# Nanobody design against a phage BIG2 domain-containing protein

The starting design was a 114-residue nanobody (VHH) modelled against a BIG2 domain-containing protein from Caudoviricetes sp. All structures and binding effects described here were predicted by computer, and none was measured.

Target sequence: MPYNVYDENGTKILQDQPSTFTINNLTPLKSYSNYKIEDTQTGKTLVMRPFSTSAKPATGVSVQFNNVSLDLNNNKTSQINVTPVPADTTDTTNFTTSNSSIATVSGTGLITAVGVGTTDITVLVGAQSTTVTVSVS

Starting nanobody: QVQLVESGGGLVQVGGSLRLSCVVSGSIGSIYSMGWYRQAPGKRREMVADINFLGDTQYAGSVKGRFTISRDNAKKTSYLQMNNVKPEDTGVYYCRLSSSGGYWGQGTQVTVSS

Modelled complex:
């Protein structure tokens, strides 16, 4: 119970801990250094060894809208709004179109109309996927 | 084995109301979207409404203001409230579930009579 823990900026993030403790709310897949332990009984501090957090795989993915209507003359683009689960997943988001002659999609999820028709865009986050159907007129 | 079962279709008079239900059975996670599509004879299946797991909704222009999609996550059910129905609303209504895959119901007939 005599241990306090400080982050690399000197902020106390844990107080009155036993000799074993857990640090929560860290960013996944990140290296941390210069964290410190204070022994409040002796007043001594120790710099912790560097440590790293693990990957956090996605368990789901959603989009705001699974259907998008575009118009070659007046409404040529739309942004896919992706909600991965959990929000702090370490899995990256990827986009593919089934027919780039109808609509393209950028690496950030911007859909651009190309030709009249219907195509699907797959939104992939790790092993999780969902589909946006694009209709171009 | 995910299955979607639509119900609530039938005959309705112009200007009337009808409520469709779609129940999801089988093993599905909590992250999915639900939607309603319709197909009139000789026409393509068209989107009517959808709702994502956060409750965001969208509607086809032809039904906006008249139809309302909702969901009950505890019952794994989507509802389509159809108000002030018109003859052009006649068709087979299909429930869709979107997750890692897409699933369709068998359809329920809606017929709007004068």

Residues are numbered sequentially along each chain, without an antibody numbering scheme.

The nanobody sat mainly along target residues G60 to N67, a strand interrupted by a loop at Q64 to N66. In CDR1, I31 lay against target G60, V61 and S62, and S33 hydrogen-bonded to target N66. Target N67 was surrounded by framework residues Y37 and M47 and CDR2 residues D50 and Q58. Elsewhere in CDR2, N52 bonded to the target backbone, while F53, L54 and D56 rested on target S62, T83 and Q64, respectively. In CDR3, S100 met another target strand at S129.

## 1. S33L

The first mutation put leucine in place of S33, the CDR1 serine hydrogen-bonded to target N66. What it produced was much weaker predicted binding than the starting design, which remained the running best. The complex could not be modelled reliably. Leucine's side chain cannot hydrogen-bond, and it may have been too bulky for this polar spot.

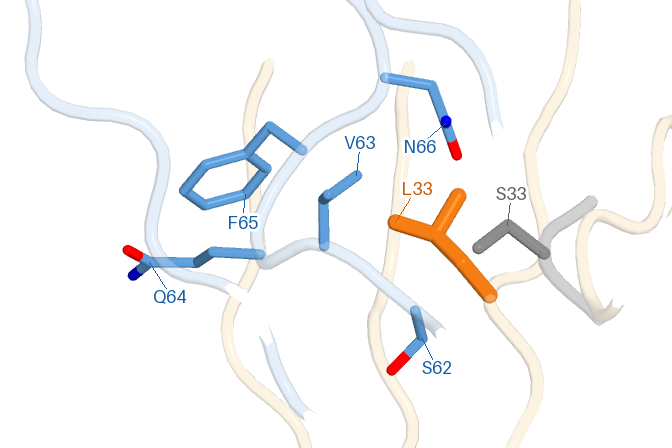
S33L is shown near target S62 to N66, with the old side chain gray, the new one orange and target residues blue. Each close-up shows one of several predicted models, with close polar atoms joined by dashes; the description keeps to bonds found in a majority of the models.

## 2. L54H

Nanobody L54, in CDR2, leaned on target T83. Given histidine there, the nanobody was expected to bind about as well as the running best, and the mutation was not kept. H54 hydrogen-bonded to target S62 and nanobody N52 settled against Q64, but F53 lost its contact with S62. The gains and losses may have cancelled.

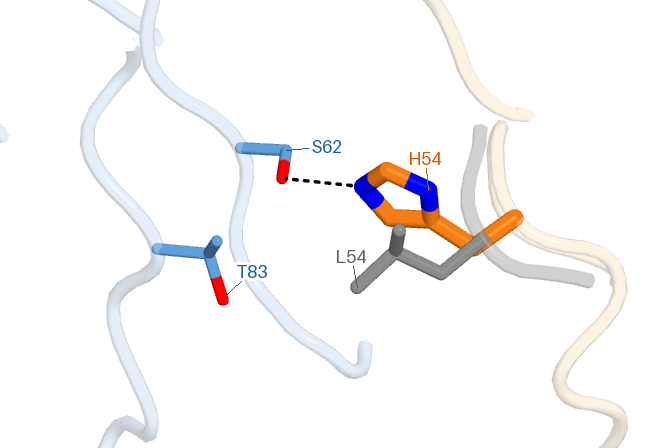
L54H is shown with target S62 and T83.

## 3. Q58Y

In CDR2, Q58 lay against target F65 and N67 and hydrogen-bonded to the N67 backbone. Taken on its own, Q58Y appeared to disfavor binding in the model, and it was dropped. No dependable pose emerged. A rigid ring probably could not reproduce the flexible glutamine's reach to that backbone.

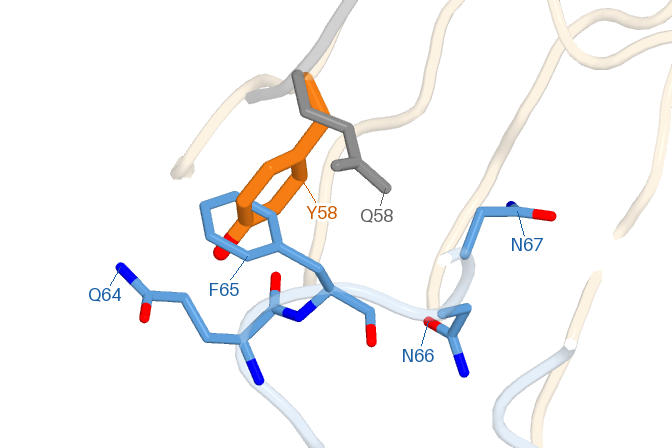
Q58Y is overlaid on the earlier design's pose beside target Q64 to N67.

## 4. S100T

Nanobody S100 paired backbone to backbone with target S129, and its backbone also bonded to that serine's side chain. Threonine here produced weaker predicted binding, leaving the running best unchanged. The binding mode became uncertain. Threonine keeps the hydroxyl but branches right beside the main chain, which may have disturbed the pairing.

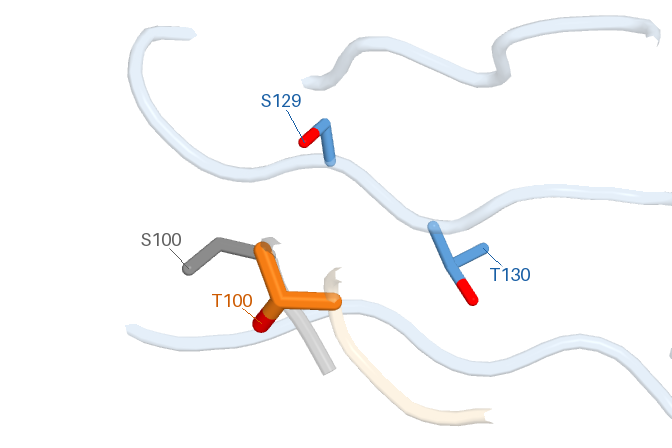
S100T is shown with target S129 and T130.

## 5. D50Y

This design replaced D50, a CDR2 aspartate hydrogen-bonded to target N67, with tyrosine. The nanobody was then expected to bind worse, so aspartate stayed. The model could not place the variant with confidence. A large ring may have crowded the nanobody residues gathered around N67.

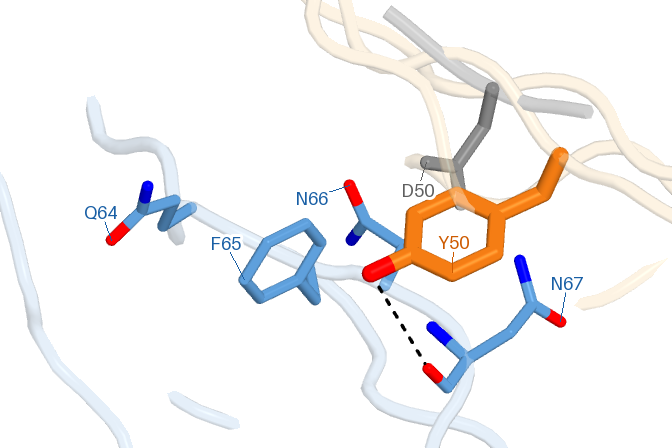
D50Y is shown with target Q64 to N67.

## 6. S100L

Leucine was next tried at nanobody S100, the backbone partner of target S129. On its own, it appeared to disfavor binding strongly in the prediction and was discarded. Again there was no trustworthy pose. A larger, purely hydrophobic side chain was probably a poor match for this polar stretch of strand.

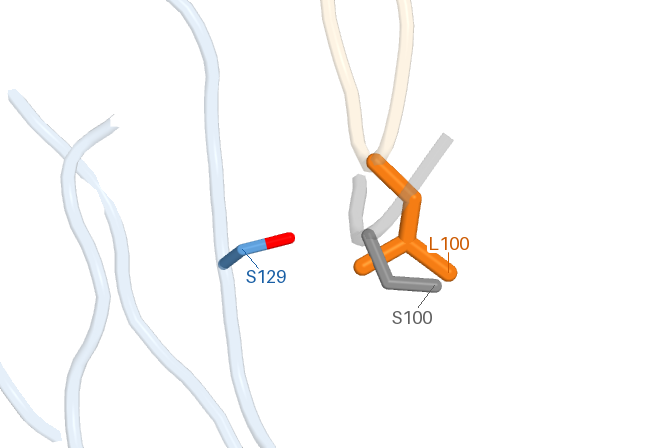
S100L is shown with target S129.

## 7. S98Y

In CDR3, S98 only grazed target N66 and T130. What tyrosine produced there was much tighter predicted binding, and this design became the running best. Y98 lay against target N66 and hydrogen-bonded to N67. The ring likely filled space that serine had left empty, giving CDR3 a hold on the segment already engaged by CDR1 and CDR2.

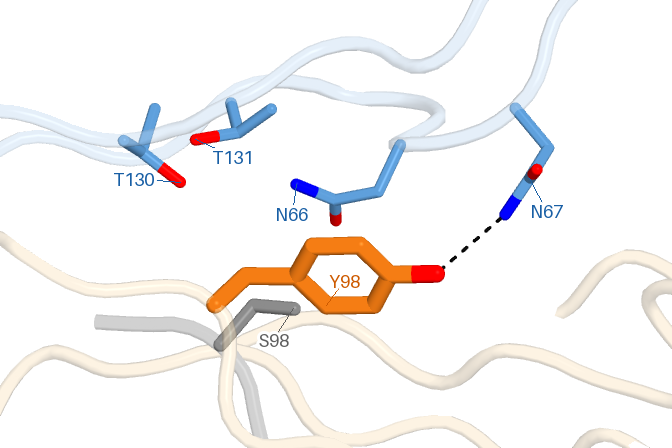
S98Y is shown with target N66, N67, T130 and T131.

## 8. R96P

In the running best, R96 of CDR3 formed a salt bridge with target D120 and a hydrogen bond with T133. Given proline instead, the nanobody was expected to bind far worse, and arginine was retained. The variant had no well-defined placement. Proline's side chain can make neither interaction, and it may also have distorted the base of CDR3.

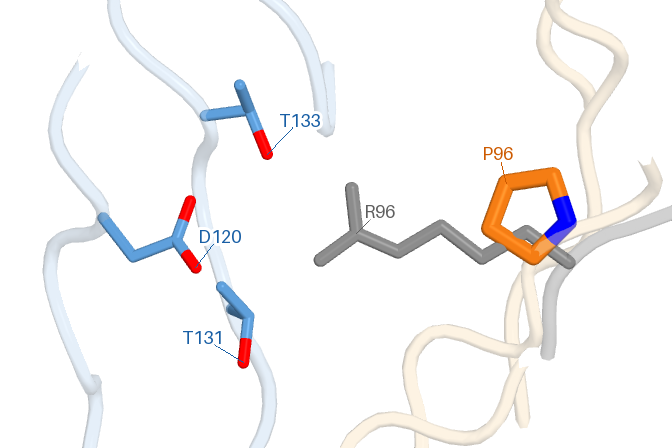
R96P is shown with target D120, T131 and T133.

## 9. R96Q

Glutamine, polar but neutral, then replaced the same arginine facing target D120 and T133. Taken alone, it appeared to weaken modelled binding greatly and was rejected. Q96 made no consistent contact with the target. Polarity alone seemed insufficient without arginine's length and positive charge.

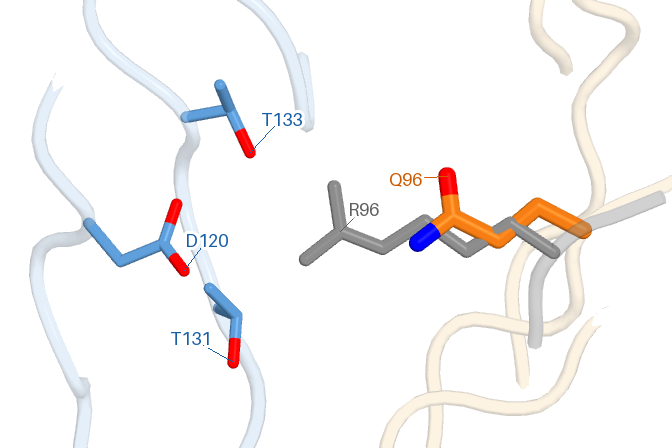
R96Q is shown with target D120, T131 and T133.

## 10. D50Y with Y98 present

D50Y was tried again, now in the running best carrying Y98, where nanobody D50 still bonded to target N67. It produced much weaker predicted binding and was not kept. The pose was again unresolved. Seeing a loss in both backgrounds supported the inference that this position had little room for a ring.

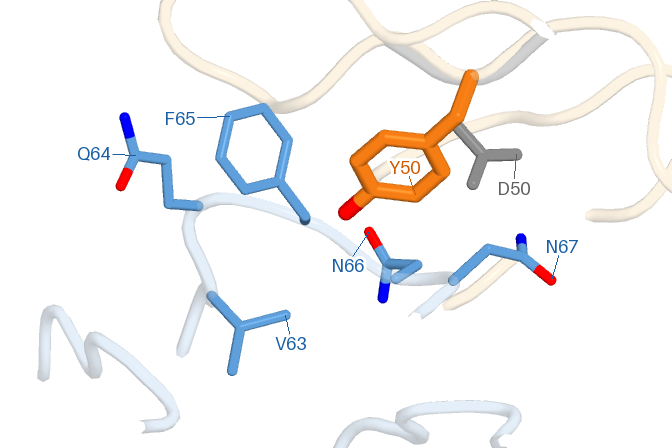
D50Y is overlaid on the earlier design's pose beside target V63 to N67.

## 11. R96Y

This design put tyrosine at nanobody R96, the partner of target D120 and T133. The variant was expected to bind far worse, so the running best stood. No convincing complex was obtained. Proline, glutamine and tyrosine differ widely in shape but are all uncharged, pointing to the lost salt bridge as a likely common cause.

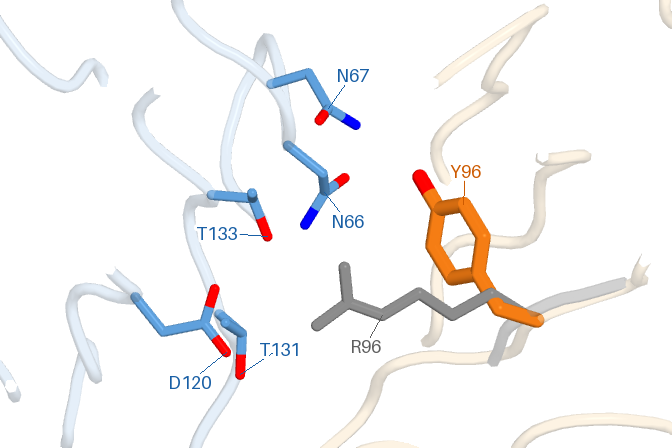
R96Y is overlaid on the earlier design's pose with target N66, N67, D120, T131 and T133.

## 12. N52D

In CDR2, N52 hydrogen-bonded to the backbone of target V63 and Q64. By itself, N52D appeared to disfavor binding sharply in the model, and it was dropped. Its docking was uncertain. Aspartate matches asparagine in size but lacks the amide's hydrogen-bond donor, and its charge may have been unwelcome near backbone carbonyls.

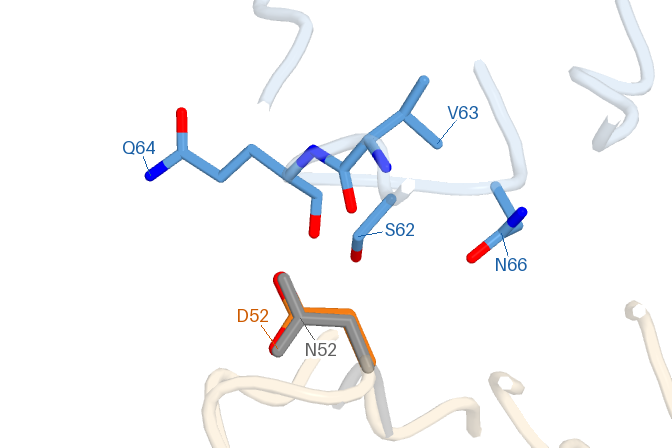
N52D is overlaid on the earlier design's pose with target S62, V63, Q64 and N66.

## 13. T57K

Nanobody T57, in CDR2, just brushed target F65. Lysine there left predicted binding essentially unaltered and was not adopted. K57 was equally marginal to F65, suggesting that this side chain contributed little to the interface.

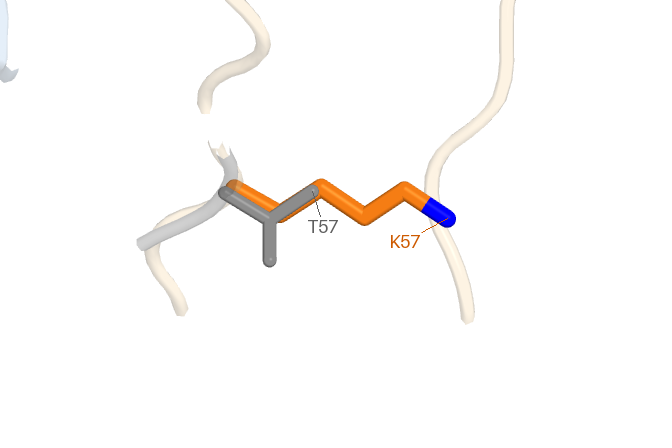
T57K is shown alone, with no target residue close enough to draw.

## 14. Y98F

Y98F removed the hydroxyl from the nanobody tyrosine that lay on target N66 and bonded to N67. The design was expected to bind much like the running best, which kept tyrosine. F98 rested on target N66 and T131 without the N67 bond, while nanobody D50 gained a bond to the N67 backbone. The ring therefore seemed to supply most of the benefit, although the D50 bond may have compensated.

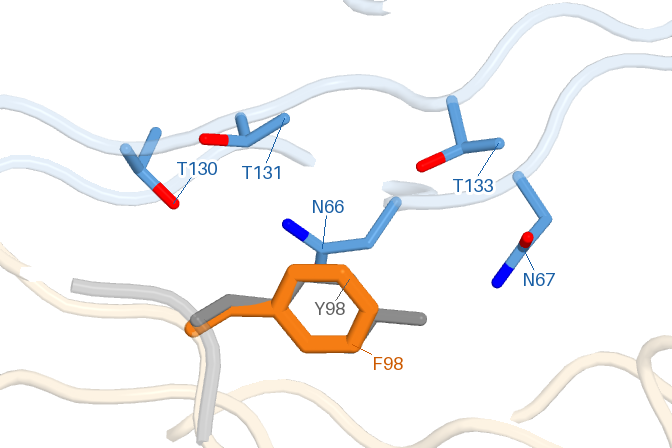
Y98F is shown with target N66, N67, T130, T131 and T133.

## 15. S100N

With Y98 in place, nanobody S100 made only glancing contact with target S129. Taken on its own, S100N appeared to favor binding in the prediction, and it joined Y98 in the new running best. N100 restored the backbone pairing with target S129, and its side chain hydrogen-bonded to Q128 and the S129 backbone. Asparagine is polar, unlike leucine, and branches farther from the main chain than threonine, which may explain the difference. Those mutations, however, were tested without Y98.

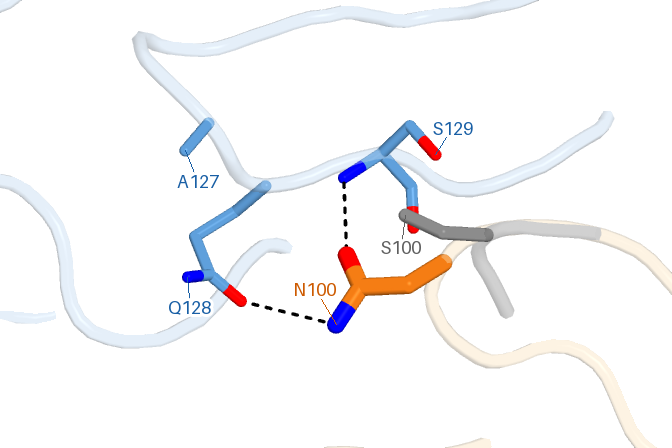
S100N is shown with target A127, Q128 and S129.

## 16. N52H

Histidine replaced nanobody N52, which held the backbone of target V63 and Q64. What it produced was far weaker predicted binding, and the running best stayed. H52 kept the bond to V63 but not Q64. Nanobody Y98 gained hydrogen bonds to target T131 through its backbone, but the nanobody lost the contacts of I31 with target V61, S33 with N66 and D56 with Q64. The ring may have shifted the nanobody, and like aspartate it seemed unable to replace the amide.

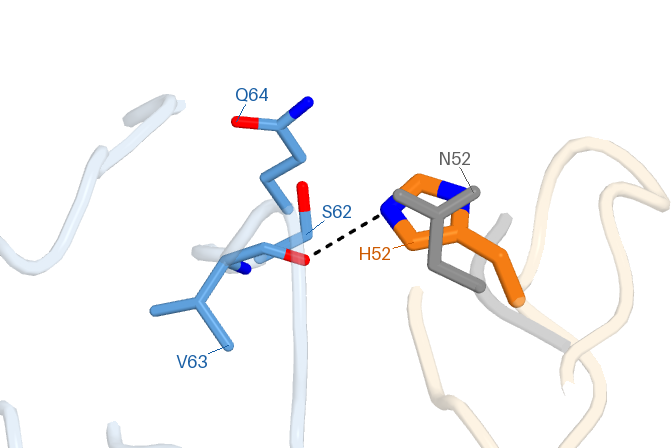
N52H is shown with target S62, V63 and Q64.

## The final design and the target's preferences

The best design overall carried S98Y+S100N. It was predicted to bind far better than the starting design, with a confidently modelled interface.

Final nanobody: QVQLVESGGGLVQVGGSLRLSCVVSGSIGSIYSMGWYRQAPGKRREMVADINFLGDTQYAGSVKGRFTISRDNAKKTSYLQMNNVKPEDTGVYYCRLYSNGGYWGQGTQVTVSS

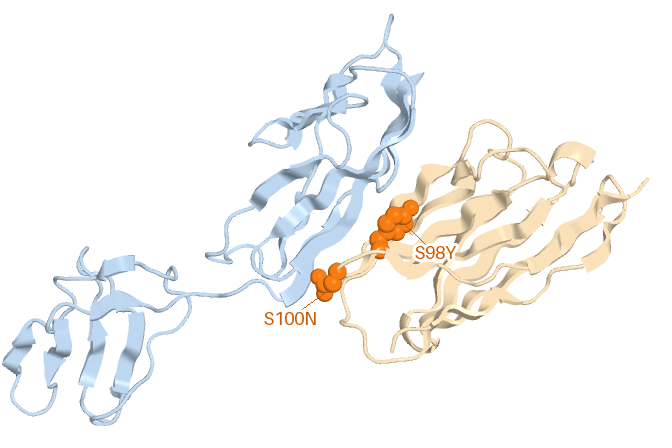
The whole final complex is shown with the target pale blue, the nanobody pale orange and the mutated side chains as orange spheres.

The predictions favored a largely polar interface centered on target V63 to N67. On the nanobody, that meant a small polar residue at 33 for target N66, asparagine at 52 for the V63 and Q64 backbone, and aspartate at 50 and glutamine at 58 around N67. I31, Y37, M47 and D56 also contacted the target but were never varied. Positions 54 and 57 each tolerated the mutation tried.

In CDR3, the predictions favored arginine at 96 for target D120 and T133, an aromatic ring at 98 against N66 and T131, and asparagine at 100 for Q128 and S129. They argued against leucine at 33, tyrosine at 50 or 58, aspartate or histidine at 52, uncharged residues at 96, and threonine or leucine at 100. Added bulk helped where a side chain had scarcely reached the target, and usually hurt where it displaced an established hydrogen bond.